# Changes to an antibody Fv against a Rhizobiaceae BON domain protein

The target was a BON domain-containing protein from Rhizobiaceae.

Target sequence, possibly a single domain of the protein: MLFPVLSNGVLTPDLGSTEATIACVLAYTYGLEECRIDVSVRDDHVLLSGTAPSCEAIEMAIGIAADLSPRRVVSDIEIVAPTAA

Starting Fv, with the heavy and light chains each numbered sequentially: VH: QVQLVQSGAEVKKPGASVKVSCKASGYISKYVEIHWVRQAPGQGLEWMGYIEFYYNLTNYHQNFKDRVTMTRDTSISTAYMELSRLRSDDTAVYYCARHDQALVSGFKMDPWGQGTTVTVSS VL: DIVMSQSPSSLSASVGDRVTITCKSSQSITLSKTGKNFLAWYQQKPGKSPKLLIYWASRLQSGVPDRFSGSGSGTDFTLTISSLQPEDFATYYCQQLYSGDTFGQGTKLEIK

Predicted structure:
């Protein structure tokens, strides 16, 4: 496993490592394939921005970010139809 | 459409505690935060803290950390704010407000409850 | 705490006037990676709860008239009412949500 394991249920603070971990998990999560989500971590919060195909996808992304960081999650993800390839 | 309905006005003596409720009517996300903001007569808005419903996480402003407790009951979509060791300068209108990241865009407080007047007098 | 300072503390204006209220933060509330501004504006009428006008510094909340607009970045932010209406009498608050969730002290707008 390429990502850190939480100790005692508390994620160790490291802005760049936390940001990369969340982005990686979102990128490889089943159900989020149509999403384009940017992750930015600051002292008090995790900002998720970009696009998703549904409210359900947004809720899943928020839940993943909340599981991987003790920080408040703030969403600015917009719902858009998937791009036809 | 979500409305936040707060409990009624309270009159308290110094040293007592008050517990204000805030019930959401309508659909709310499981990740909702309920924020508490108070306003003393003729004064501005003072942020007190929030409770996040899913993980039961709280964040209190330092000025209230020793005296405030925020709780929630997810089964009835209700948040509570309890302020202890009341003193006369705690006389204010206490508001709850929703911060919901899951619906469209977060980073805003909307809607607000109608406010609960708490009067602390000797 | 990030301190939010509003200017002016009060002002008087006439219907039809263009009104500008400023809000300054004690440190930047712009996320440099995305350019997002962690600032909201609220209107509060006497005896009523606050009403959201603007979030992300410039995005208009649904149902808010387009005579309201917001601008700014970094530490300096502005709320503008392009043509003041009688129902715009209120106190206006800015709020940062970058670190903590502090409000400015408010700006009371009165009719002349």
């Amino acid at each position: 496993m390429l990502f850190p394991v939480l100790s005692n249920g508390v994620l160790t603070p490291d802005l760049g490592s936390t940001e990369a971990t969340i982005a990686c998990v979102l990128a490889y999560t089943y159900g989020l394939e149509e999403c384009r989500i940017d992750v930015s971590v600051r002292d008090d919060h995790v900002l998720l921005s970009g696009t998703a195909p549904s409210c359900e996808a947004i809720e899943m992304a928020i839940g993943i970010a909340a599981d991987l960081s003790p920080r408040r999650v703030v969403s600015d993800i917009e719902i858009v139809a998937p791009t036809a390839a | 459409q979500v409305q936040l309905v707060q409990s009624g006005a309270e009159v308290k003596k110094p040293g007592a505690s008050v517990k204000v409720s805030c019930k959401a009517s309508g659909y709310i996300s499981k990740y909702v935060e309920i924020h508490w903001v108070r306003q003393a007569p003729g004064q501005g808005l003072e942020w007190m803290g929030y409770i996040e419903f899913y993980y039961n996480l709280t964040n209190y402003h330092q000025n209230f950390k020793d005296r405030v407790t925020m709780t929630r009951d997810t089964s009835i979509s209700t948040a509570y704010m309890e302020l202890s060791r009341l003193r006369s300068d705690d006389t204010a209108v206490y508001y709850c407000a929703r911060h919901d990241q899951a619906l469209v865009s977060g980073f805003k407080m909307d809607p607000w409850g109608q406010g609960t007047t708490v009067t602390v007098s000797s | 705490d990030i301190v939010m300072s509003q200017s002016p503390s009060s002002l008087s204006a006439s219907v039809g006037d263009r009104v500008t209220i400023t809000c300054k933060s004690s440190q930047s509330i712009t996320l440099s990676k995305t350019g997002k501004n962690f600032l909201a504006w609220y209107q509060q009428k006497p005896g009523k709860s606050p009403k959201l006008l603007i979030y992300w510094a410039s995005r208009l909340q649904s149902g808010v008239p387009d005579r309201f607009s917001g601008s700014g970045s970094g530490t300096d932010f502005t709320l503008t009412i392009s043509s003041l209406q009688p129902e715009d009498f209120a106190t206006y608050y800015c709020q940062q949500l970058y670190s903590g969730d502090t409000f400015g002290q408010g700006t009371k707008l009165e009719i002349k």

Every structure and binding effect described here was predicted by computation, not measured.

## 1. Light W56N

Light Trp56 in CDR-L2 lay against target Leu47, Val74 and Asp76, and also hydrogen-bonded to Asp76. With asparagine in its place, predicted binding was weaker than for the starting design.

The variant gave no reliable pose, so its contacts could not be read. Asparagine can still donate a hydrogen bond, but it was probably too small and polar to cover the leucine and valine as the indole ring had.

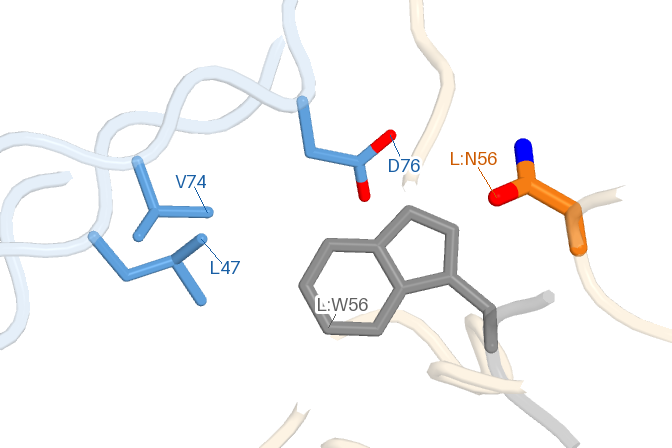
Light W56N, with the old side chain in gray, the new one in orange, and target Leu47, Val74 and Asp76 in blue. These views use one predicted model apiece and draw its polar contacts as dashes; the text follows the consensus of the predictions, so the two can differ.

## 2. Heavy Y50D

The ring of heavy Tyr50 in CDR-H2 rested against target Arg72. Changing it to aspartate was predicted to impair binding, and the starting design was kept.

This complex could not be modelled with confidence. An acid near an arginine looks attractive, but a short carboxylate needs the right distance and angle to form a salt bridge. The broad aromatic face probably suited this position better.

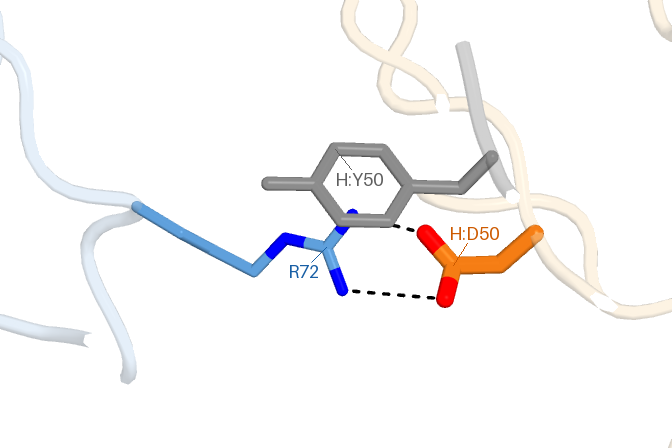
Heavy Y50D beside target Arg72.

## 3. Light L31D

Light Leu31 in CDR-L1, which touched target Arg42 and Leu47, was changed to aspartate. The modelled interface improved greatly, and this variant became the best design so far.

Light Asp31 formed a salt bridge with target Arg42 and a hydrogen bond to Ser40 while staying in contact with Leu47. Nearby, light Ser32 gained a hydrogen bond to target Arg42, and light Phe38 reached target Leu47. The likely explanation was that aspartate satisfied polar groups on this strand that leucine could not bond with.

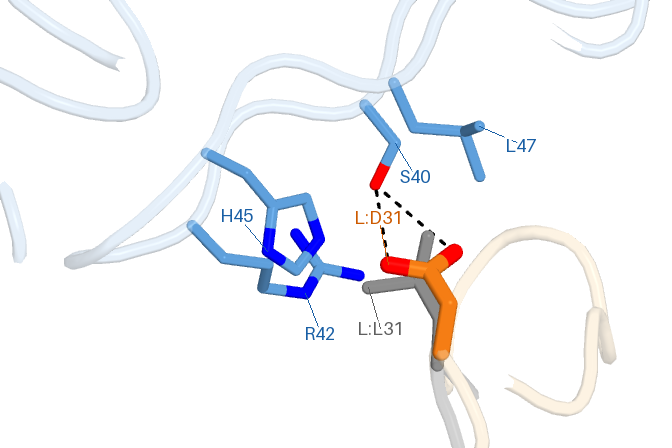
Light L31D with target Ser40, Arg42, His45 and Leu47.

## 4. Light K33Q

In the design carrying light L31D, light Lys33 of CDR-L1 lay along target Glu19 and Ser40, with a salt bridge to Glu19 and a hydrogen bond to the Val39 backbone. A change to glutamine was expected to hurt binding and was not kept.

Light Gln33 preserved the contacts with target Val39 and Ser40 but lost those with Glu19. Light Lys36 picked up packing against target Asp76, apparently too little to make up for the missing charge pair.

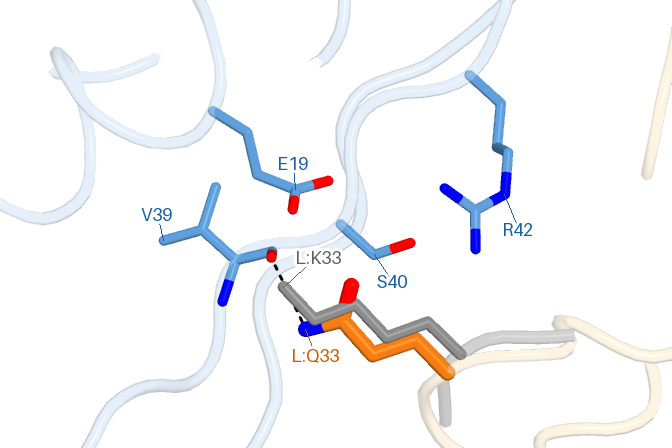
Light K33Q with target Glu19, Val39, Ser40 and Arg42.

## 5. Light F38N

This variant put asparagine in place of light Phe38, a CDR-L1 residue nestled against target His45, Leu47 and Val74. Predicted binding was much weaker, so phenylalanine stayed.

No trustworthy pose emerged. Since the ring had bridged residues from two target strands, a small amide probably left that largely nonpolar surface poorly covered.

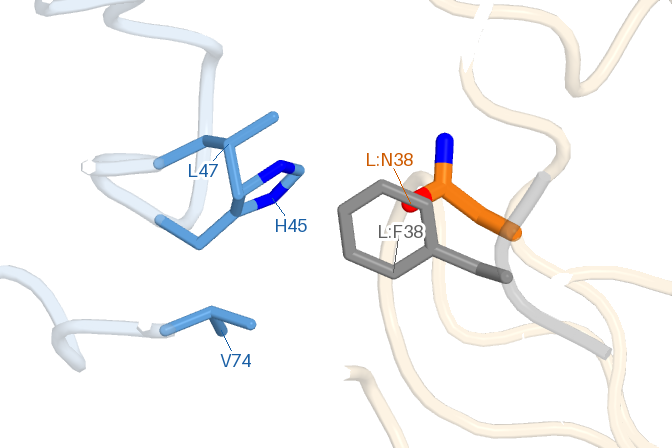
Light F38N with target His45, Leu47 and Val74.

## 6. Light K33E

Glutamate reversed the charge of light Lys33, which had paired with target Glu19 and contacted Val39 and Ser40. The change was predicted to be very harmful and was discarded.

Light Glu33 only grazed target Arg42. Its neighbours suffered too: light Asp31 lost target Ser40 and Leu47, and light Ser32 lost its bond to target Arg42, although light Lys36 gained packing against target Asp76. Repulsion from target Glu19 may have displaced the loop, which would explain why glutamate cost more than neutral glutamine.

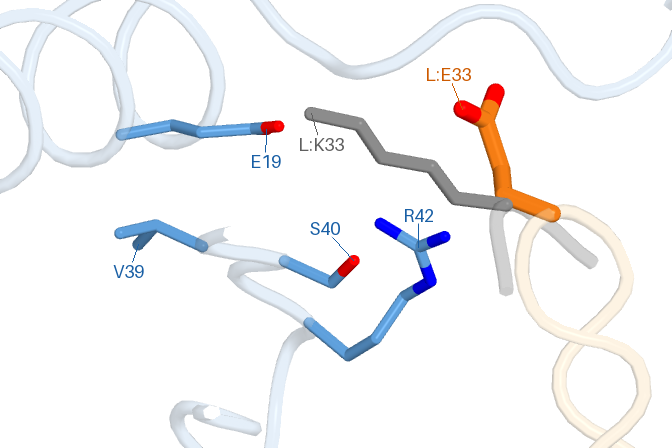
Light K33E with target Glu19, Val39, Ser40 and Arg42.

## 7. Light S99K

Light Ser99 in CDR-L3 donated a hydrogen bond to Asp44 in a target loop. When it became lysine, the modelled interface deteriorated, and serine was retained.

Light Lys99 leaned against target Asp44 with neither a hydrogen bond nor a salt bridge, while light Lys36 again added contact with target Asp76. The lysine was probably too long to place its charged tip where the serine hydroxyl had been.

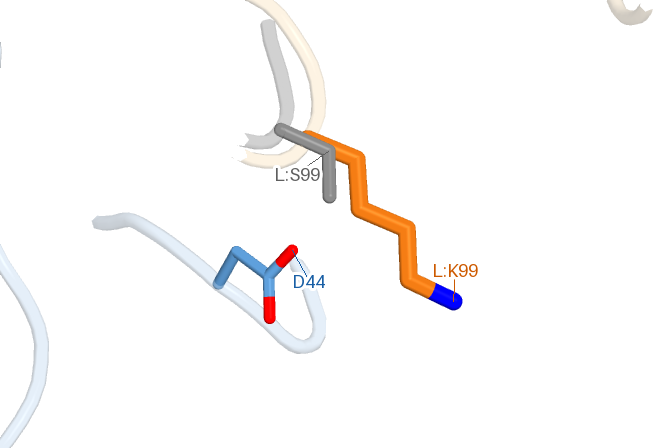
Light S99K beside target Asp44.

## 8. Light K33Y

Tyrosine replaced light Lys33, the partner of target Glu19, Val39 and Ser40. This was predicted to impair binding severely, and lysine remained.

Light Tyr33 made only glancing contact with target Val39, Ser40 and Arg42. Hydrogen bonds also disappeared between heavy His99 and target Arg72, and between the heavy Gln101 backbone and target Ser75. The comparison suggested that both of the lysine's polar contacts mattered: glutamine gave up the salt bridge, whereas glutamate and tyrosine also gave up the bond to target Val39 and fared worse still.

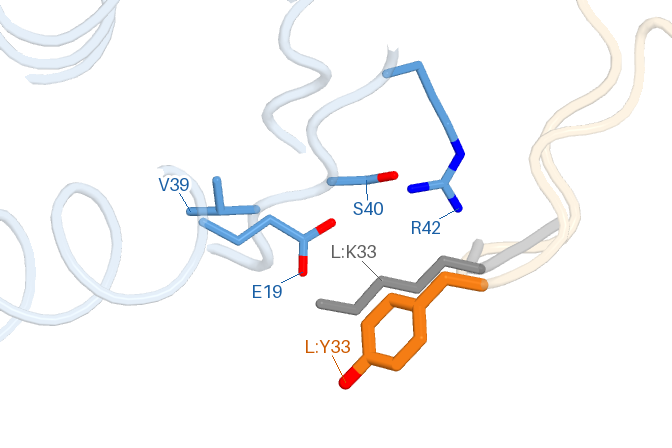
Light K33Y with target Glu19, Val39, Ser40 and Arg42.

## 9. Heavy S105N

Heavy Ser105 in CDR-H3, which only brushed target Ser75 and Asp76, was changed to asparagine. Predicted binding was about the same, and the best design so far stood.

Heavy Asn105 was just as loosely placed, near target Asp76, Ile77 and Glu78. Neither side chain engaged the target firmly, so there was probably little to gain or lose.

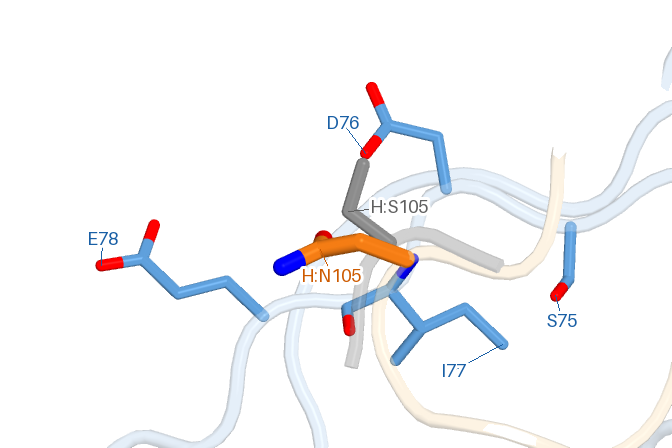
Heavy S105N with target Ser75, Asp76, Ile77 and Glu78.

## 10. Heavy Y50F

Phenylalanine removed just the hydroxyl from heavy Tyr50, whose ring lay against target Arg72. The change was predicted to be harmless, though without a benefit it was not carried forward.

Heavy Phe50 kept the same contact. Together with the aspartate variant, this pointed to the ring as the useful part, perhaps through a cation–π interaction with the arginine.

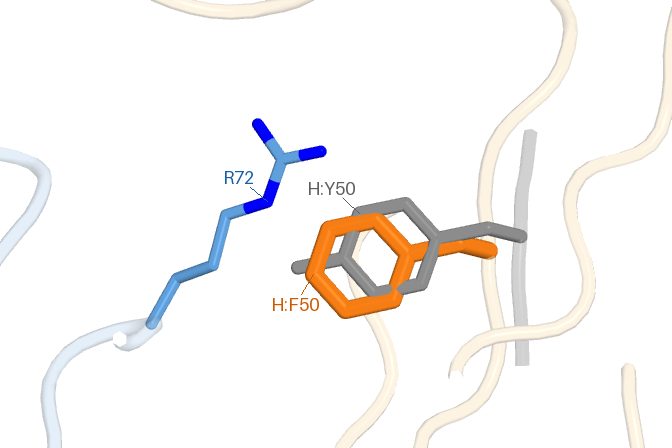
Heavy Y50F beside target Arg72.

## 11. Light F38H

Light Phe38, in contact with target His45, Leu47 and Val74, was exchanged for histidine. The modelled interface deteriorated sharply, and the change was dropped.

As with asparagine, the pose was too uncertain to interpret. Keeping an aromatic ring was not enough, which suggested that the site needed the size and hydrophobicity of phenylalanine.

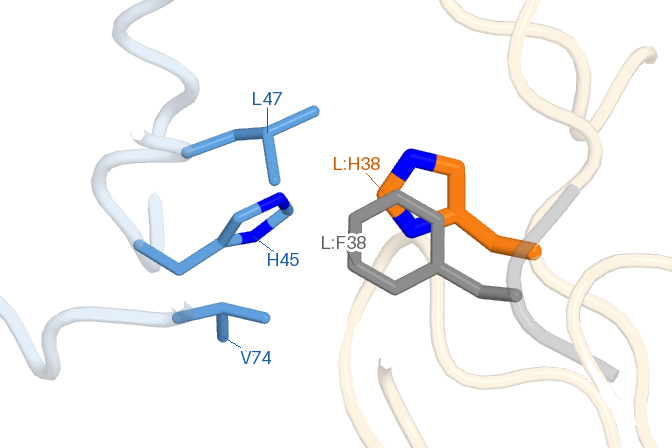
Light F38H with target His45, Leu47 and Val74.

## 12. Heavy Y55R

Heavy Tyr55 in CDR-H2 sat against Ala66 and hydrogen-bonded to Asp67, near the end of a target helix. Arginine here was predicted to improve binding greatly, and it joined light L31D in the best design so far.

Heavy Arg55 still touched target Ala66 and now bonded to the backbone of Ala66, Ser69 and Arg71. Heavy Tyr54 took over the old tyrosine's contacts with target Ala66 and Asp67, and heavy Tyr27 gained a hydrogen bond to target Glu59. Carbonyl oxygens are often exposed where a helix ends, and a positive guanidinium group can bond with several at once. That capping, with a neighbour preserving the earlier contacts, probably accounted for the gain.

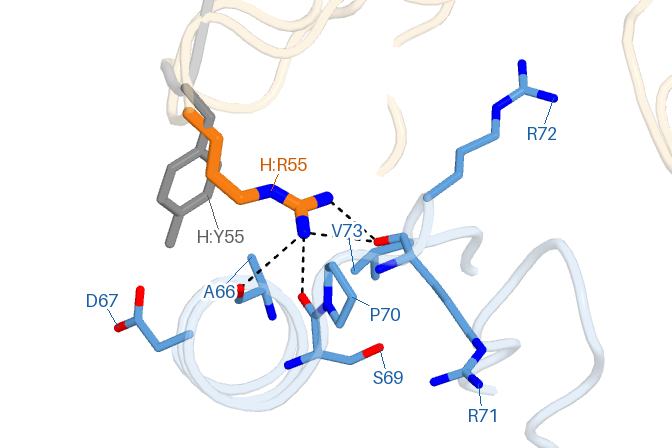
Heavy Y55R with target residues including Ala66, Asp67, Ser69 and Arg71.

## 13. Heavy V104G

Heavy Val104 in CDR-H3 had only marginal contact with target Ile79. Removing its side chain with a change to glycine left predicted binding essentially level, so valine stayed.

Heavy Gly104 skimmed target Ile77. Heavy Ser29 replaced heavy Tyr27 as a hydrogen-bond partner of target Glu59, and heavy Gln101 reached target Ile62. The valine seemed to contribute little that small rearrangements could not replace.

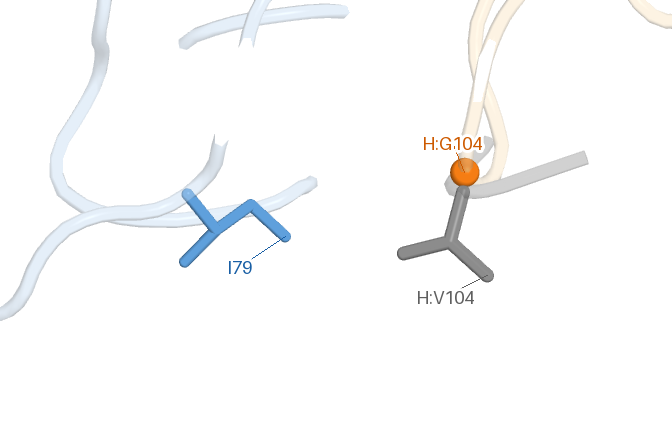
Heavy V104G beside target Ile79.

## 14. Heavy F107L

Leucine replaced heavy Phe107, a CDR-H3 residue resting on target Val74. The change was expected neither to help nor to hurt, and it was not adopted.

Heavy Leu107 scarcely reached target Val74, but heavy Gly106 gained a backbone-to-backbone hydrogen bond with target Ser75. That bond may have offset the reduced packing.

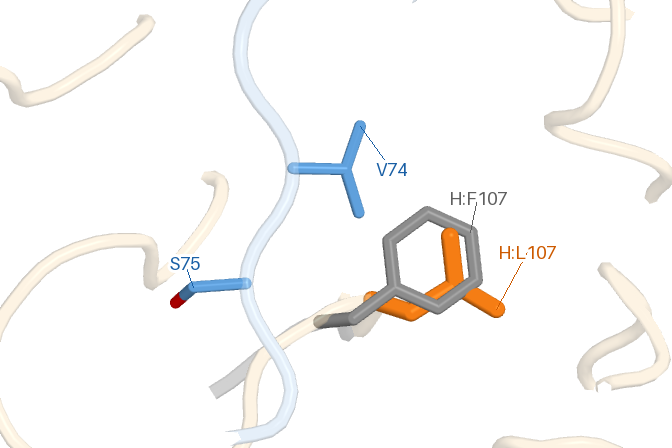
Heavy F107L with target Val74 and Ser75.

## 15. Light L97E

Light Leu97 in CDR-L3 hydrogen-bonded to target Arg72 through its backbone. With glutamate there, predicted binding hardly moved, and leucine was kept.

Light Glu97 formed a salt bridge with target Arg72, while light Asp31 lost a hydrogen bond to target His45. The arginine already had acidic partners in heavy Glu33 and light Asp101, so another may have added too little to repay the cost of burying its charge.

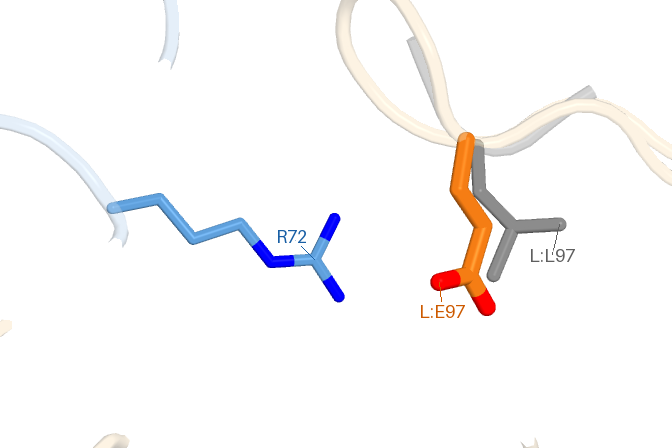
Light L97E beside target Arg72.

## 16. Heavy A102S

Heavy Ala102 in CDR-H3, which touched Glu59 on a target helix, became serine. This was predicted to be neutral, leaving the best design so far unchanged.

Heavy Ser102 made the same contact, and the bond between light Asp31 and target His45 was again absent. The added hydroxyl found no hydrogen-bond partner on the target, so either small residue appeared adequate.

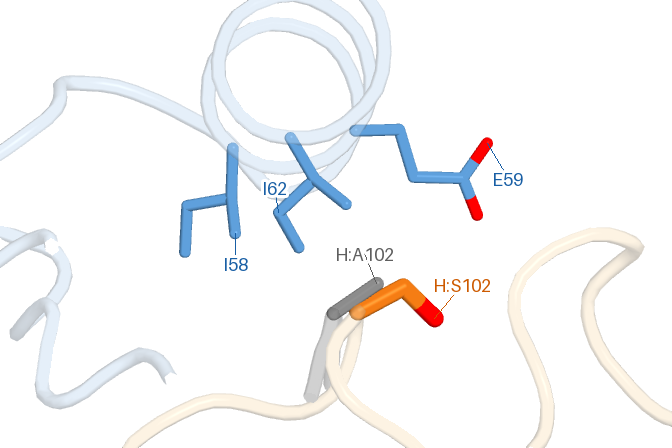
Heavy A102S with target Ile58, Glu59 and Ile62.

## 17. Heavy H99I

Heavy His99 in CDR-H3, hydrogen-bonded to target Arg72, was changed to isoleucine. Predicted binding was stronger, and the change was carried forward with light L31D and heavy Y55R.

Heavy Ile99 itself hardly touched target Arg72, and heavy Glu33 lost its packing against that arginine while keeping the salt bridge. These local contacts did not explain the improvement. Heavy Gln101, however, gained contact with target Val74 and a hydrogen bond to the Ser75 backbone, so isoleucine may have helped indirectly by settling the loop against the strand.

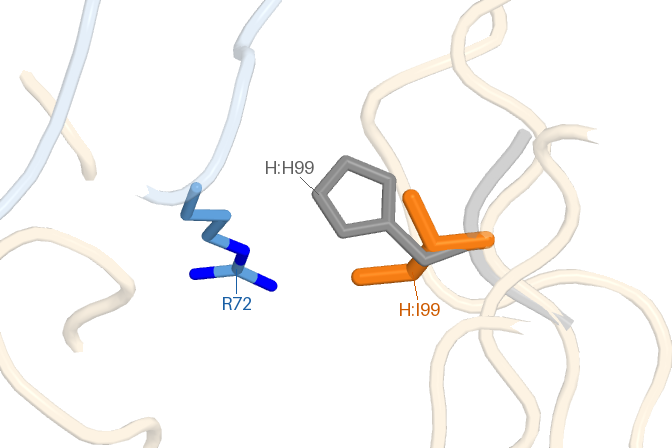
Heavy H99I beside target Arg72.

## 18. Heavy F107L alongside heavy Ile99

With heavy Ile99 in place, heavy Phe107 touched both target Arg72 and Val74. Changing it to leucine in this setting made no appreciable difference to predicted binding, and phenylalanine remained.

Heavy Leu107 held on to target Val74 alone. Heavy Ser105 gained a hydrogen bond to target Asp76, and backbone bonds linked heavy Ser105 to target Ile77 and heavy Gly106 to target Ser75. Meanwhile, heavy Gln101 lost its bond to the target Val73 backbone, and light Asp31 lost its bond to target His45. The gains and losses plausibly cancelled.

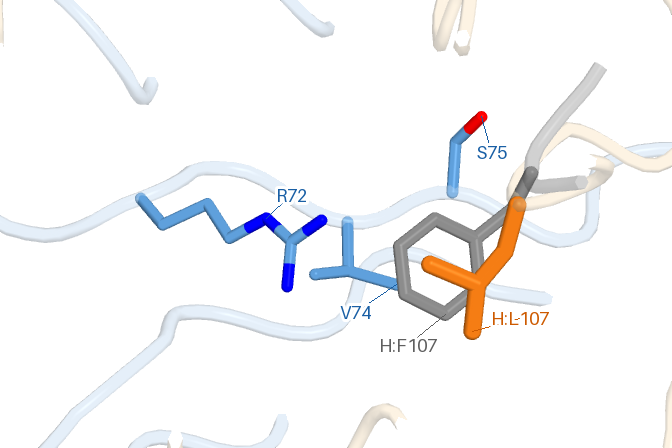
Heavy F107L with target Arg72, Val74 and Ser75.

## The overall best design and what the target wants

The best design overall was variant 17, combining light L31D, heavy Y55R and heavy H99I. Its interface was modelled with confidence, and its predicted binding was much stronger than that of the starting Fv.

Final sequences: VH: QVQLVQSGAEVKKPGASVKVSCKASGYISKYVEIHWVRQAPGQGLEWMGYIEFYRNLTNYHQNFKDRVTMTRDTSISTAYMELSRLRSDDTAVYYCARIDQALVSGFKMDPWGQGTTVTVSS VL: DIVMSQSPSSLSASVGDRVTITCKSSQSITDSKTGKNFLAWYQQKPGKSPKLLIYWASRLQSGVPDRFSGSGSGTDFTLTISSLQPEDFATYYCQQLYSGDTFGQGTKLEIK

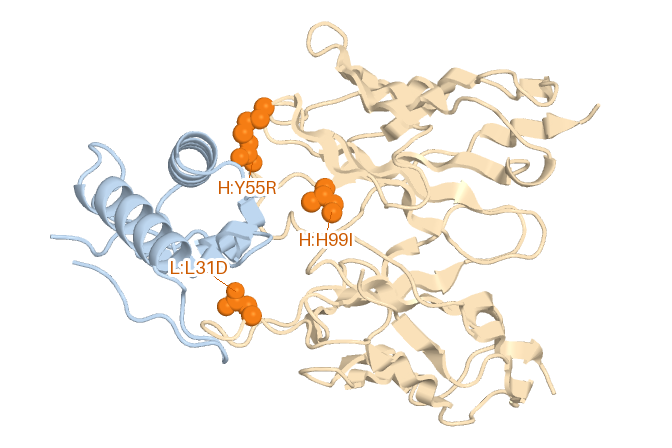
The whole final complex, with the target in pale blue, the binder in pale orange and the side chains that differ from the start as orange spheres.

On the target strands bearing His45, Leu47 and Val74, the predictions favored large hydrophobic rings at light Phe38 and Trp56. Beside that patch they favored specific polar partners: light Lys33 for target Glu19 and the Val39 backbone, a short hydroxyl at light Ser99 for target Asp44, and light Asp31 near target Ser40 and Arg42. In the final model that aspartate bonded to target Ser40 and His45 and no longer showed its salt bridge, while light Ser32 held target Arg42.

On the heavy chain, the predictions favored Arg55 against the backbone at the end of the target helix, and an aromatic ring at position 50 against target Arg72, which also paired with heavy Glu33 and light Asp101. Isoleucine was preferred over histidine at heavy position 99, possibly because it helped heavy Gln101 engage target Val73 through Ser75. Heavy positions 102, 104, 105 and 107 and light position 97 tolerated the changes tried without a predicted gain.

The predictions argued against smaller polar residues at light 38, light 56 or heavy 50, against giving up the lysine at light 33, and against a long basic side chain at light 99. An opposite charge placed near a charged target residue was not enough by itself to strengthen predicted binding. It appeared to help only where the side chain also fitted the site.